Changes to a minibinder against an Acinetobacter phage tail protein

The target was a phage tail protein from Acinetobacter, possibly a single domain of it. Its site spanned several strands and neighbouring loops, where hydrophobic side chains lay beside a group of glutamates.

Target sequence: MAKKGVLGNGTNVWILHGTVPTLTKMACISELIFGDDTAAEVDNTCLEEVEVRTNDYGLSTPGEGSLKINTDPNNATHVIALDLADRKELVGIYVGWGDGVSIPTLTGGIVELPEDRTWSWCTAILRKNSVVIGLDALNNHTIPFKRQSKVTDEFRVGL

Starting binder, 63 residues: MDLFEAFLELLDGLTTEEKVERIEEKMEELGRKGKLSKEERKLRQRTFRLKDQVQMEIYRERQ

A model of the two together, with the target as the first chain:
Amino acid sequence: MAKKGVLGNGTNVWILHGTVPTLTKMACISELIFGDDTAAEVDNTCLEEVEVRTNDYGLSTPGEGSLKINTDPNNATHVIALDLADRKELVGIYVGWGDGVSIPTLTGGIVELPEDRTWSWCTAILRKNSVVIGLDALNNHTIPFKRQSKVTDEFRVGL
Amino acid sequence: MDLFEAFLELLDGLTTEEKVERIEEKMEELGRKGKLSKEERKLRQRTFRLKDQVQMEIYRERQ
Repeated sequence: MAKKGVLGNGTNVWILHGTVPTLTKMACISELIFGDDTAAEVDNTCLEEVEVRTNDYGLSTPGEGSLKINTDPNNATHVIALDLADRKELVGIYVGWGDGVSIPTLTGGIVELPEDRTWSWCTAILRKNSVVIGLDALNNHTIPFKRQSKVTDEFRVGL
Repeated sequence: MDLFEAFLELLDGLTTEEKVERIEEKMEELGRKGKLSKEERKLRQRTFRLKDQVQMEIYRERQ
């Protein structure tokens, strides 16, 4: 029995947003890229520049990711995502891998990720690019996001 | 009552900044242990996710 990894097929994406926190499942995301962190040098810090000092091996600059939709004006989750991006909303992004089908829940406003699925998640500020229109192509938006956290992987339990 | 629910009760009534302090203390406490039980590993994961949600609240308060 050969296992070759987990296909991107069957991946689901949820956005945690709002002050009364709401998880919105994003329908029909065509691509998601978390981006990679970049380590920063900290060796020139003056005393007055100590406000963002961590003491670890270089301050990490969180990566920039993106998600892409072939925009469907009748898809409420596309409209929500574009509105959040238009407002540069800080959101949580929770990605369930295709190795399971469970969904996240909110308990007392706190996200719970079931252990029978692999998850990758981060926090990020969304931004909106203008629509891309081309001949013989679906109109689409890319929603870049500046991560405010590293990407955390929580692997499925019981394998 | 599970360990995470008990921890949440300790945060009740705290400001968001105070919650971050308590969460960081809990994370450090768990990080000092060499072995974590299944319940403690779950507590760590849930507390780490909670930290990010509380930090989102702080960001919004400062806007």

Every structure here was modelled and every binding outcome predicted from the modelled interface, with nothing measured. The starting binder laid helix 3 across the site, while helix 1 reached target I110. Each mutant was built on, and compared with, the best design up to that point, called the parent sequence.

1. L50I+Q53L changed two helix 3 residues. Binder L50 had rested on target I110, and binder Q53 had touched target L16, I110 and V111 while hydrogen bonding to the backbone of G109 and V111. Relative to the parent sequence, the pair seemed in the model to disfavor complex formation and was dropped. The binder shifted, and neither new residue held a steady contact. Leucine's side chain cannot make glutamine's hydrogen bonds, a plausible cause, although the changes were not separated.

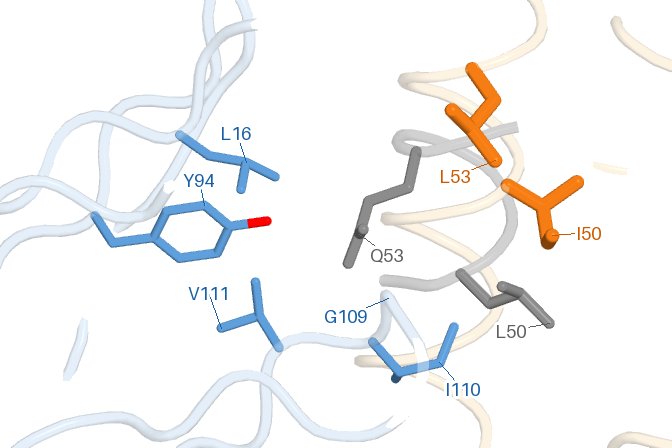
Q53L and L50I, with old side chains gray, new ones orange, and target L16, G109, I110 and V111 blue. In every panel, a dashed line is a polar contact in that particular model; the text counts only contacts that most of the models share.

2. Q45R replaced a helix 3 glutamine that had only grazed target E154. With Q45R, the binder was expected to bind more tightly, and this mutant became the parent sequence. The arginine formed a salt bridge with target E115, lay against E154 and hydrogen bonded to the F155 backbone. Its length and positive charge probably suited this acidic patch.

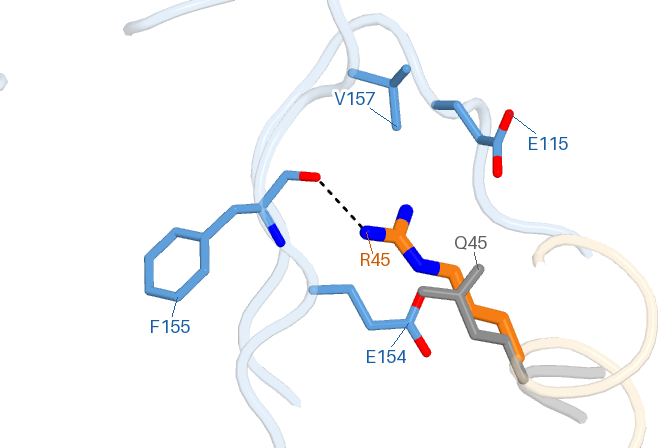
Q45R with target E115, E154, F155 and V157.

3. R46T+R49Y+Y59A altered both ends of the helix 3 interface. Binder R46 had paired with target E112, binder R49 had bridged target E112 and E154 while touching L113 and W121, and binder Y59 had covered target L90 and I125. On this prediction, the changes would make binding much weaker, so they were discarded. The model could not place the binder reliably, perhaps because two positive charges facing the glutamates were gone.

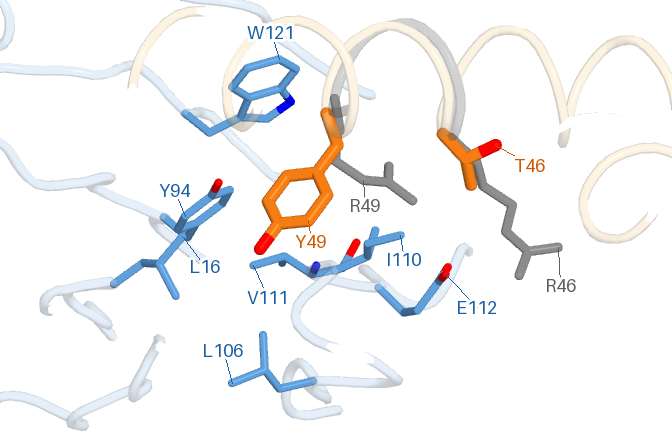
R49Y and R46T laid onto the parent sequence's pose, with target I110, V111, E112 and W121.

4. F4Y+R49K+Y59E changed the binder's helix 1 phenylalanine on target I110, its arginine between target E112 and E154, and its tyrosine on target L90 and I125. In their presence, predicted binding appeared greatly diminished, and the parent sequence stayed. No dependable bound arrangement emerged. Lysine kept the charge but lacked arginine's broad hydrogen-bonding group, which may have mattered, as may either accompanying change.

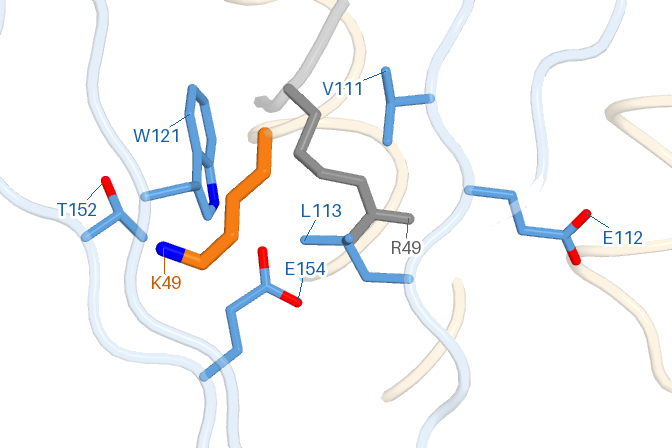
R49K with target E112, L113, W121 and E154.

5. M56R replaced a helix 3 methionine nestled against target L90, V91 and T123. The computed binding call was a large loss, and the change was dropped. The arginine touched target L16, H17, L90 and V91 and hydrogen bonded to the G18 backbone, but binder R45 lost its bond to target F155 and other contacts with the acidic patch thinned. A charge was probably costly in this largely hydrophobic spot.

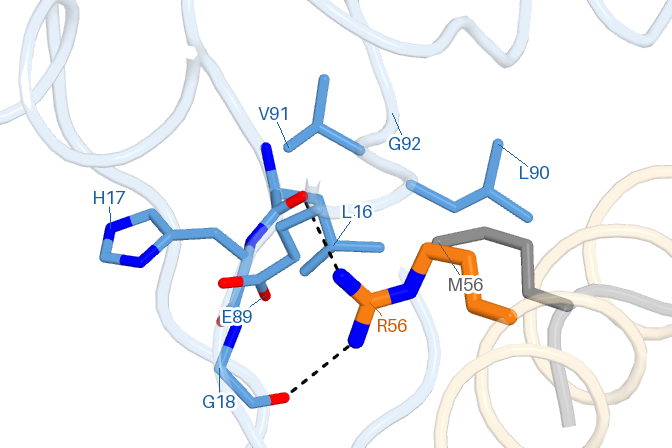
M56R with target L16, H17, G18, L90 and V91.

6. R44Q+R49Y+D52G lay within helix 3. Binder R44 had no stable partner, binder R49 had bridged target E112 and E154, and binder D52 had leaned on target W121. Relative to the parent sequence, the prediction was that this mutant probably bound far worse, and it was set aside. Its position on the target was uncertain. The missing R49 salt bridges were a possible reason, though this mutant did not isolate them.

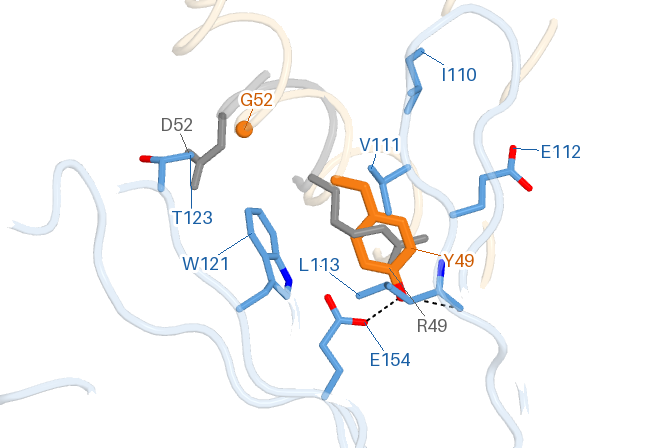
R49Y and D52G with target E112, W121, T123 and E154.

7. F4K+L8E put charges in place of two helix 1 residues that had both touched target I110. In the model, the pair seemed to disfavor complex formation strongly and was not kept. Binder K4 gained a salt bridge with target E112 and binder E8 still reached target I110, so the contacts alone hardly explained the drop. Loss of hydrophobic cover over that isoleucine, or poorer packing within the binder, may have contributed.

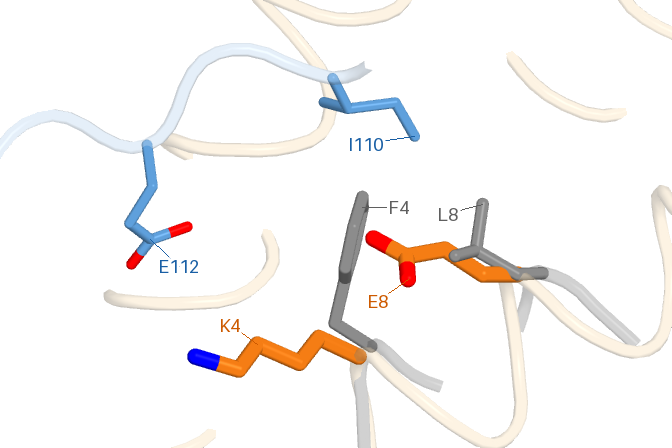
F4K and L8E with target I110 and E112.

8. R49Y alone replaced the helix 3 arginine that had paired with target E112 and E154 and lain against L113 and W121. With R49Y, the binder was expected to bind far less tightly, and the parent sequence was retained. No trustworthy placement was found. This one change was thus enough for a large predicted loss, probably because a neutral ring could not replace the salt bridges.

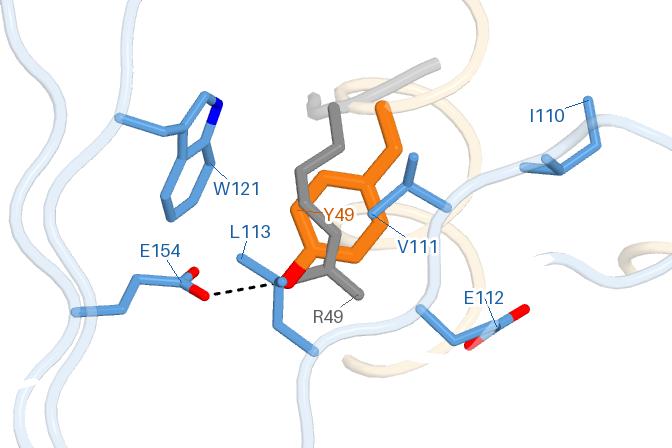
R49Y with target E112, L113, W121 and E154.

9. A6M+R49Y+Y59H combined the same arginine replacement with changes at binder A6, in helix 1 without a steady target contact, and binder Y59, on target L90 and I125. On this prediction, the combination would make binding much weaker, and it was discarded. The binder again could not be placed with confidence. R49Y could account for that, leaving little to learn about its companions.

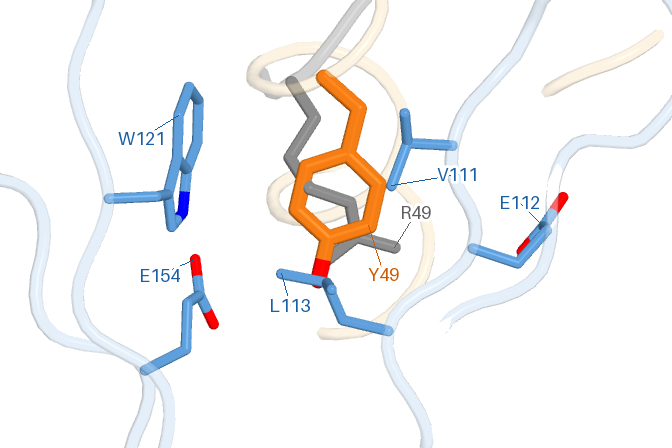
R49Y with target V111, E112, L113, W121 and E154.

10. R44Q+F48K changed a helix 3 arginine with no lasting target contact and a phenylalanine that had rested on target W121 and T152. In their presence, predicted binding appeared enhanced, and both entered the parent sequence. Binder K48 kept the same partners, while packing on target E115 and E154 lessened elsewhere, so the contacts did not explain the gain. Lysine may have offered the tryptophan a hydrocarbon stem while suiting the acidic surroundings, but neither change was tested alone.

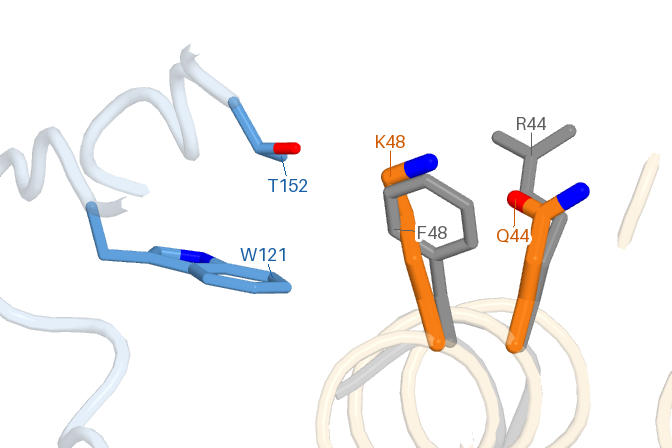
F48K and R44Q with target W121 and T152.

11. V54I enlarged a helix 3 residue that had made no steady contact with the target. The computed binding call was essentially no change, and valine stayed. Binder K42 regained contact with target E115, but the isoleucine itself found no partner, which probably explained the indifference.

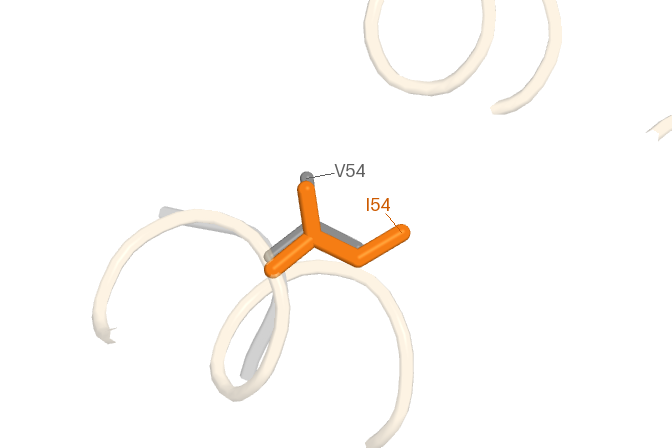
V54I, with no target residue near enough to draw.

12. F4I replaced the helix 1 ring that had lain on target I110. Relative to the parent sequence, F4I probably bound worse according to the model, and it was dropped. The new side chain no longer held that contact, suggesting that the position needed phenylalanine's reach or shape as well as hydrophobicity.

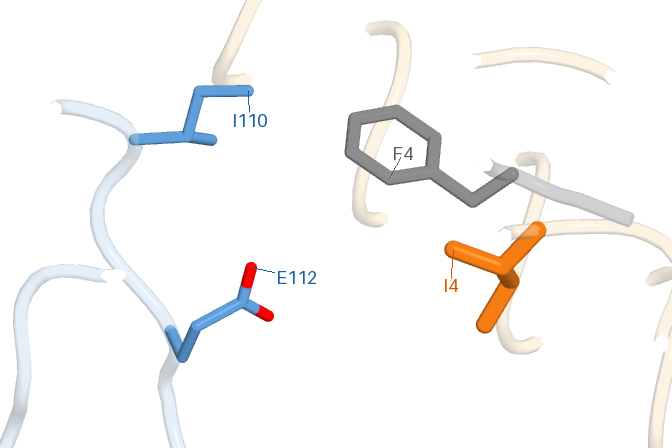
F4I with target I110 and E112.

13. E24D+Y59H changed a helix 2 glutamate without a target partner and the helix 3 tyrosine on target L90 and I125. The pair seemed to leave predicted complex formation about unaffected and was not carried forward. Binder D24 made no steady contact, and binder H59 kept only target L90. A smaller ring was apparently enough at this end of the site.

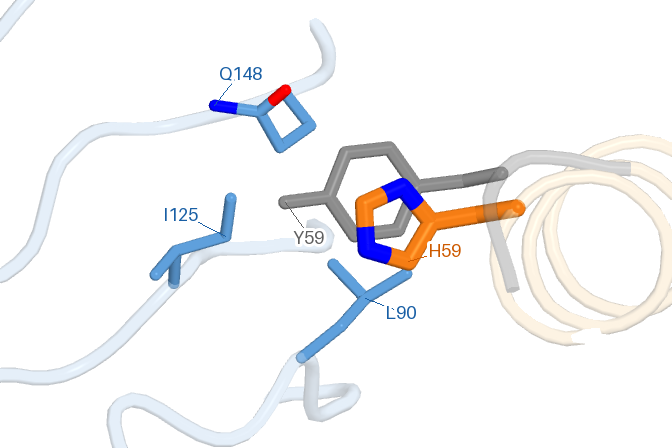
Y59H with target L90, I125 and Q148.

14. M27L+D52G+Y59H changed a helix 2 methionine outside the interface, the aspartate on target W121 and T123, and the tyrosine on target L90 and I125. With these changes, the binder was expected to bind more tightly, and it became the parent sequence. Binder L27 had no target partner, G52 only brushed target T123, and binder H59 touched target L90. Binder M56 traded target T123 for L16, and binder R60 reached target T19 while losing its bond to the L90 backbone. Removing a negative charge near an acidic surface may have helped, but no change could be credited alone.

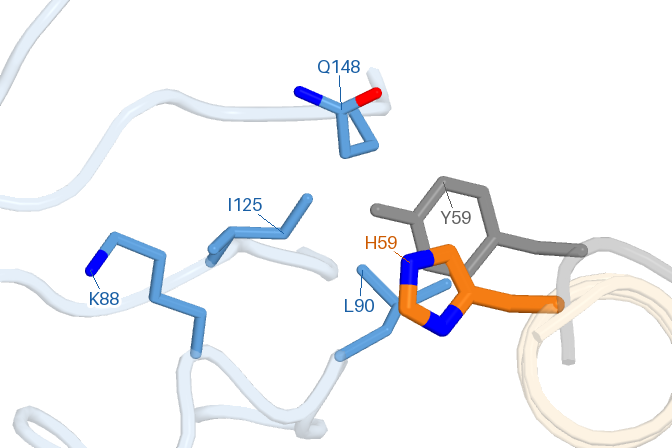
Y59H with target K88, L90, I125 and Q148.

15. E25Q+K42R changed a helix 2 glutamate with no steady target contact and a helix 3 lysine that had touched target E115. On this prediction, the pair would make binding little different, so the parent sequence stood. Binder Q25 stayed off the target, while binder R42 added a salt bridge with target E115. That bridge may have been too exposed to water to add much.

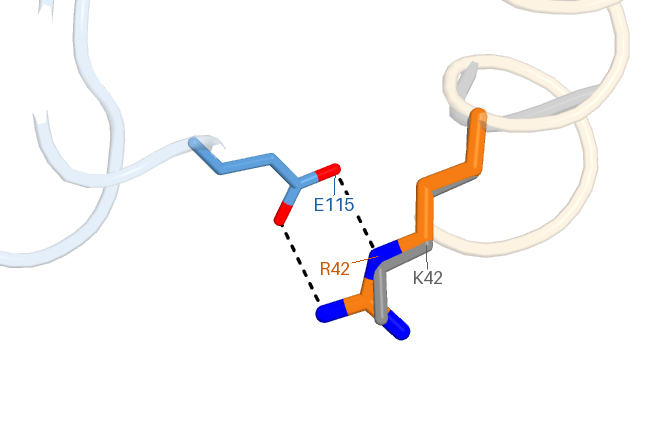
K42R with target E115.

16. R46Y+Q53W placed two aromatic residues on helix 3. Binder R46 had paired with target E112, and binder Q53 had bonded to the backbone of target G109 and V111 beside L16 and I110. In their presence, predicted binding appeared greatly diminished, and neither was kept. Binder Y46 touched target I110 and hydrogen bonded to E112, binder W53 lay on target P21 and G109, and binder R49 lost its salt bridge to target E112. The lost backbone bonds and charge pairs probably outweighed the new packing.

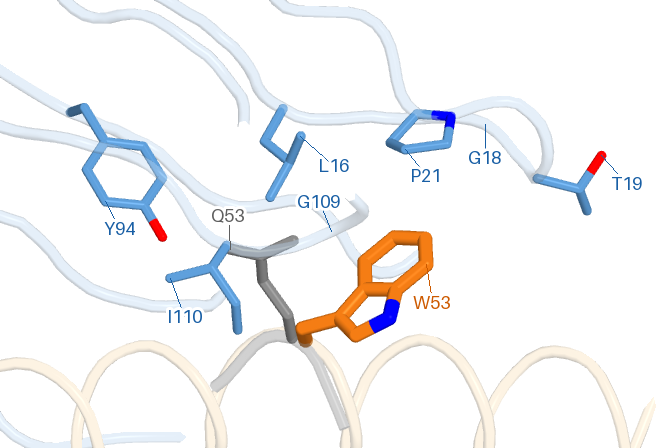
Q53W with target L16, P21, G109 and I110.

The best design overall was mutant 14, carrying M27L+R44Q+Q45R+F48K+D52G+Y59H. It was predicted to bind far better than the starting binder, with a confidently modelled interface.

Final sequence: MDLFEAFLELLDGLTTEEKVERIEEKLEELGRKGKLSKEERKLQRRTKRLKGQVQMEIHRERQ

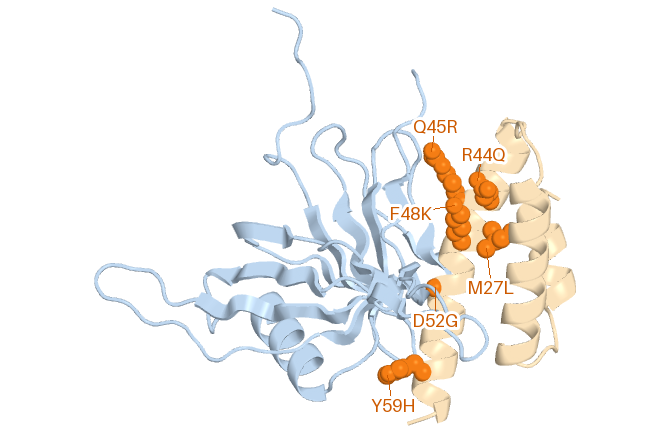
The final complex, with the target pale blue, the binder pale orange and side chains that differ from the start as orange spheres.

The predictions favored a helix presenting positive side chains to the target's glutamates. Binder R49 was central, bridging target E112 and E154 beside W121. It was flanked by binder R46 on target E112 and by binder R45 on target E154 and the F155 backbone. The preferred designs also kept binder Q53 for hydrogen bonds to the target backbone, an uncharged M56 against target L16, L90 and V91, and the binder's hydrophobic F4, L8 and L50 around target I110.

Lysine at binder position 48, glycine at 52 and histidine at 59 were accommodated, while an extra salt bridge from position 42 brought no evident benefit. The predictions argued against tyrosine at binder position 49, arginine at 56, isoleucine at 4, charges at 4 and 8 together, and both combinations that replaced Q53.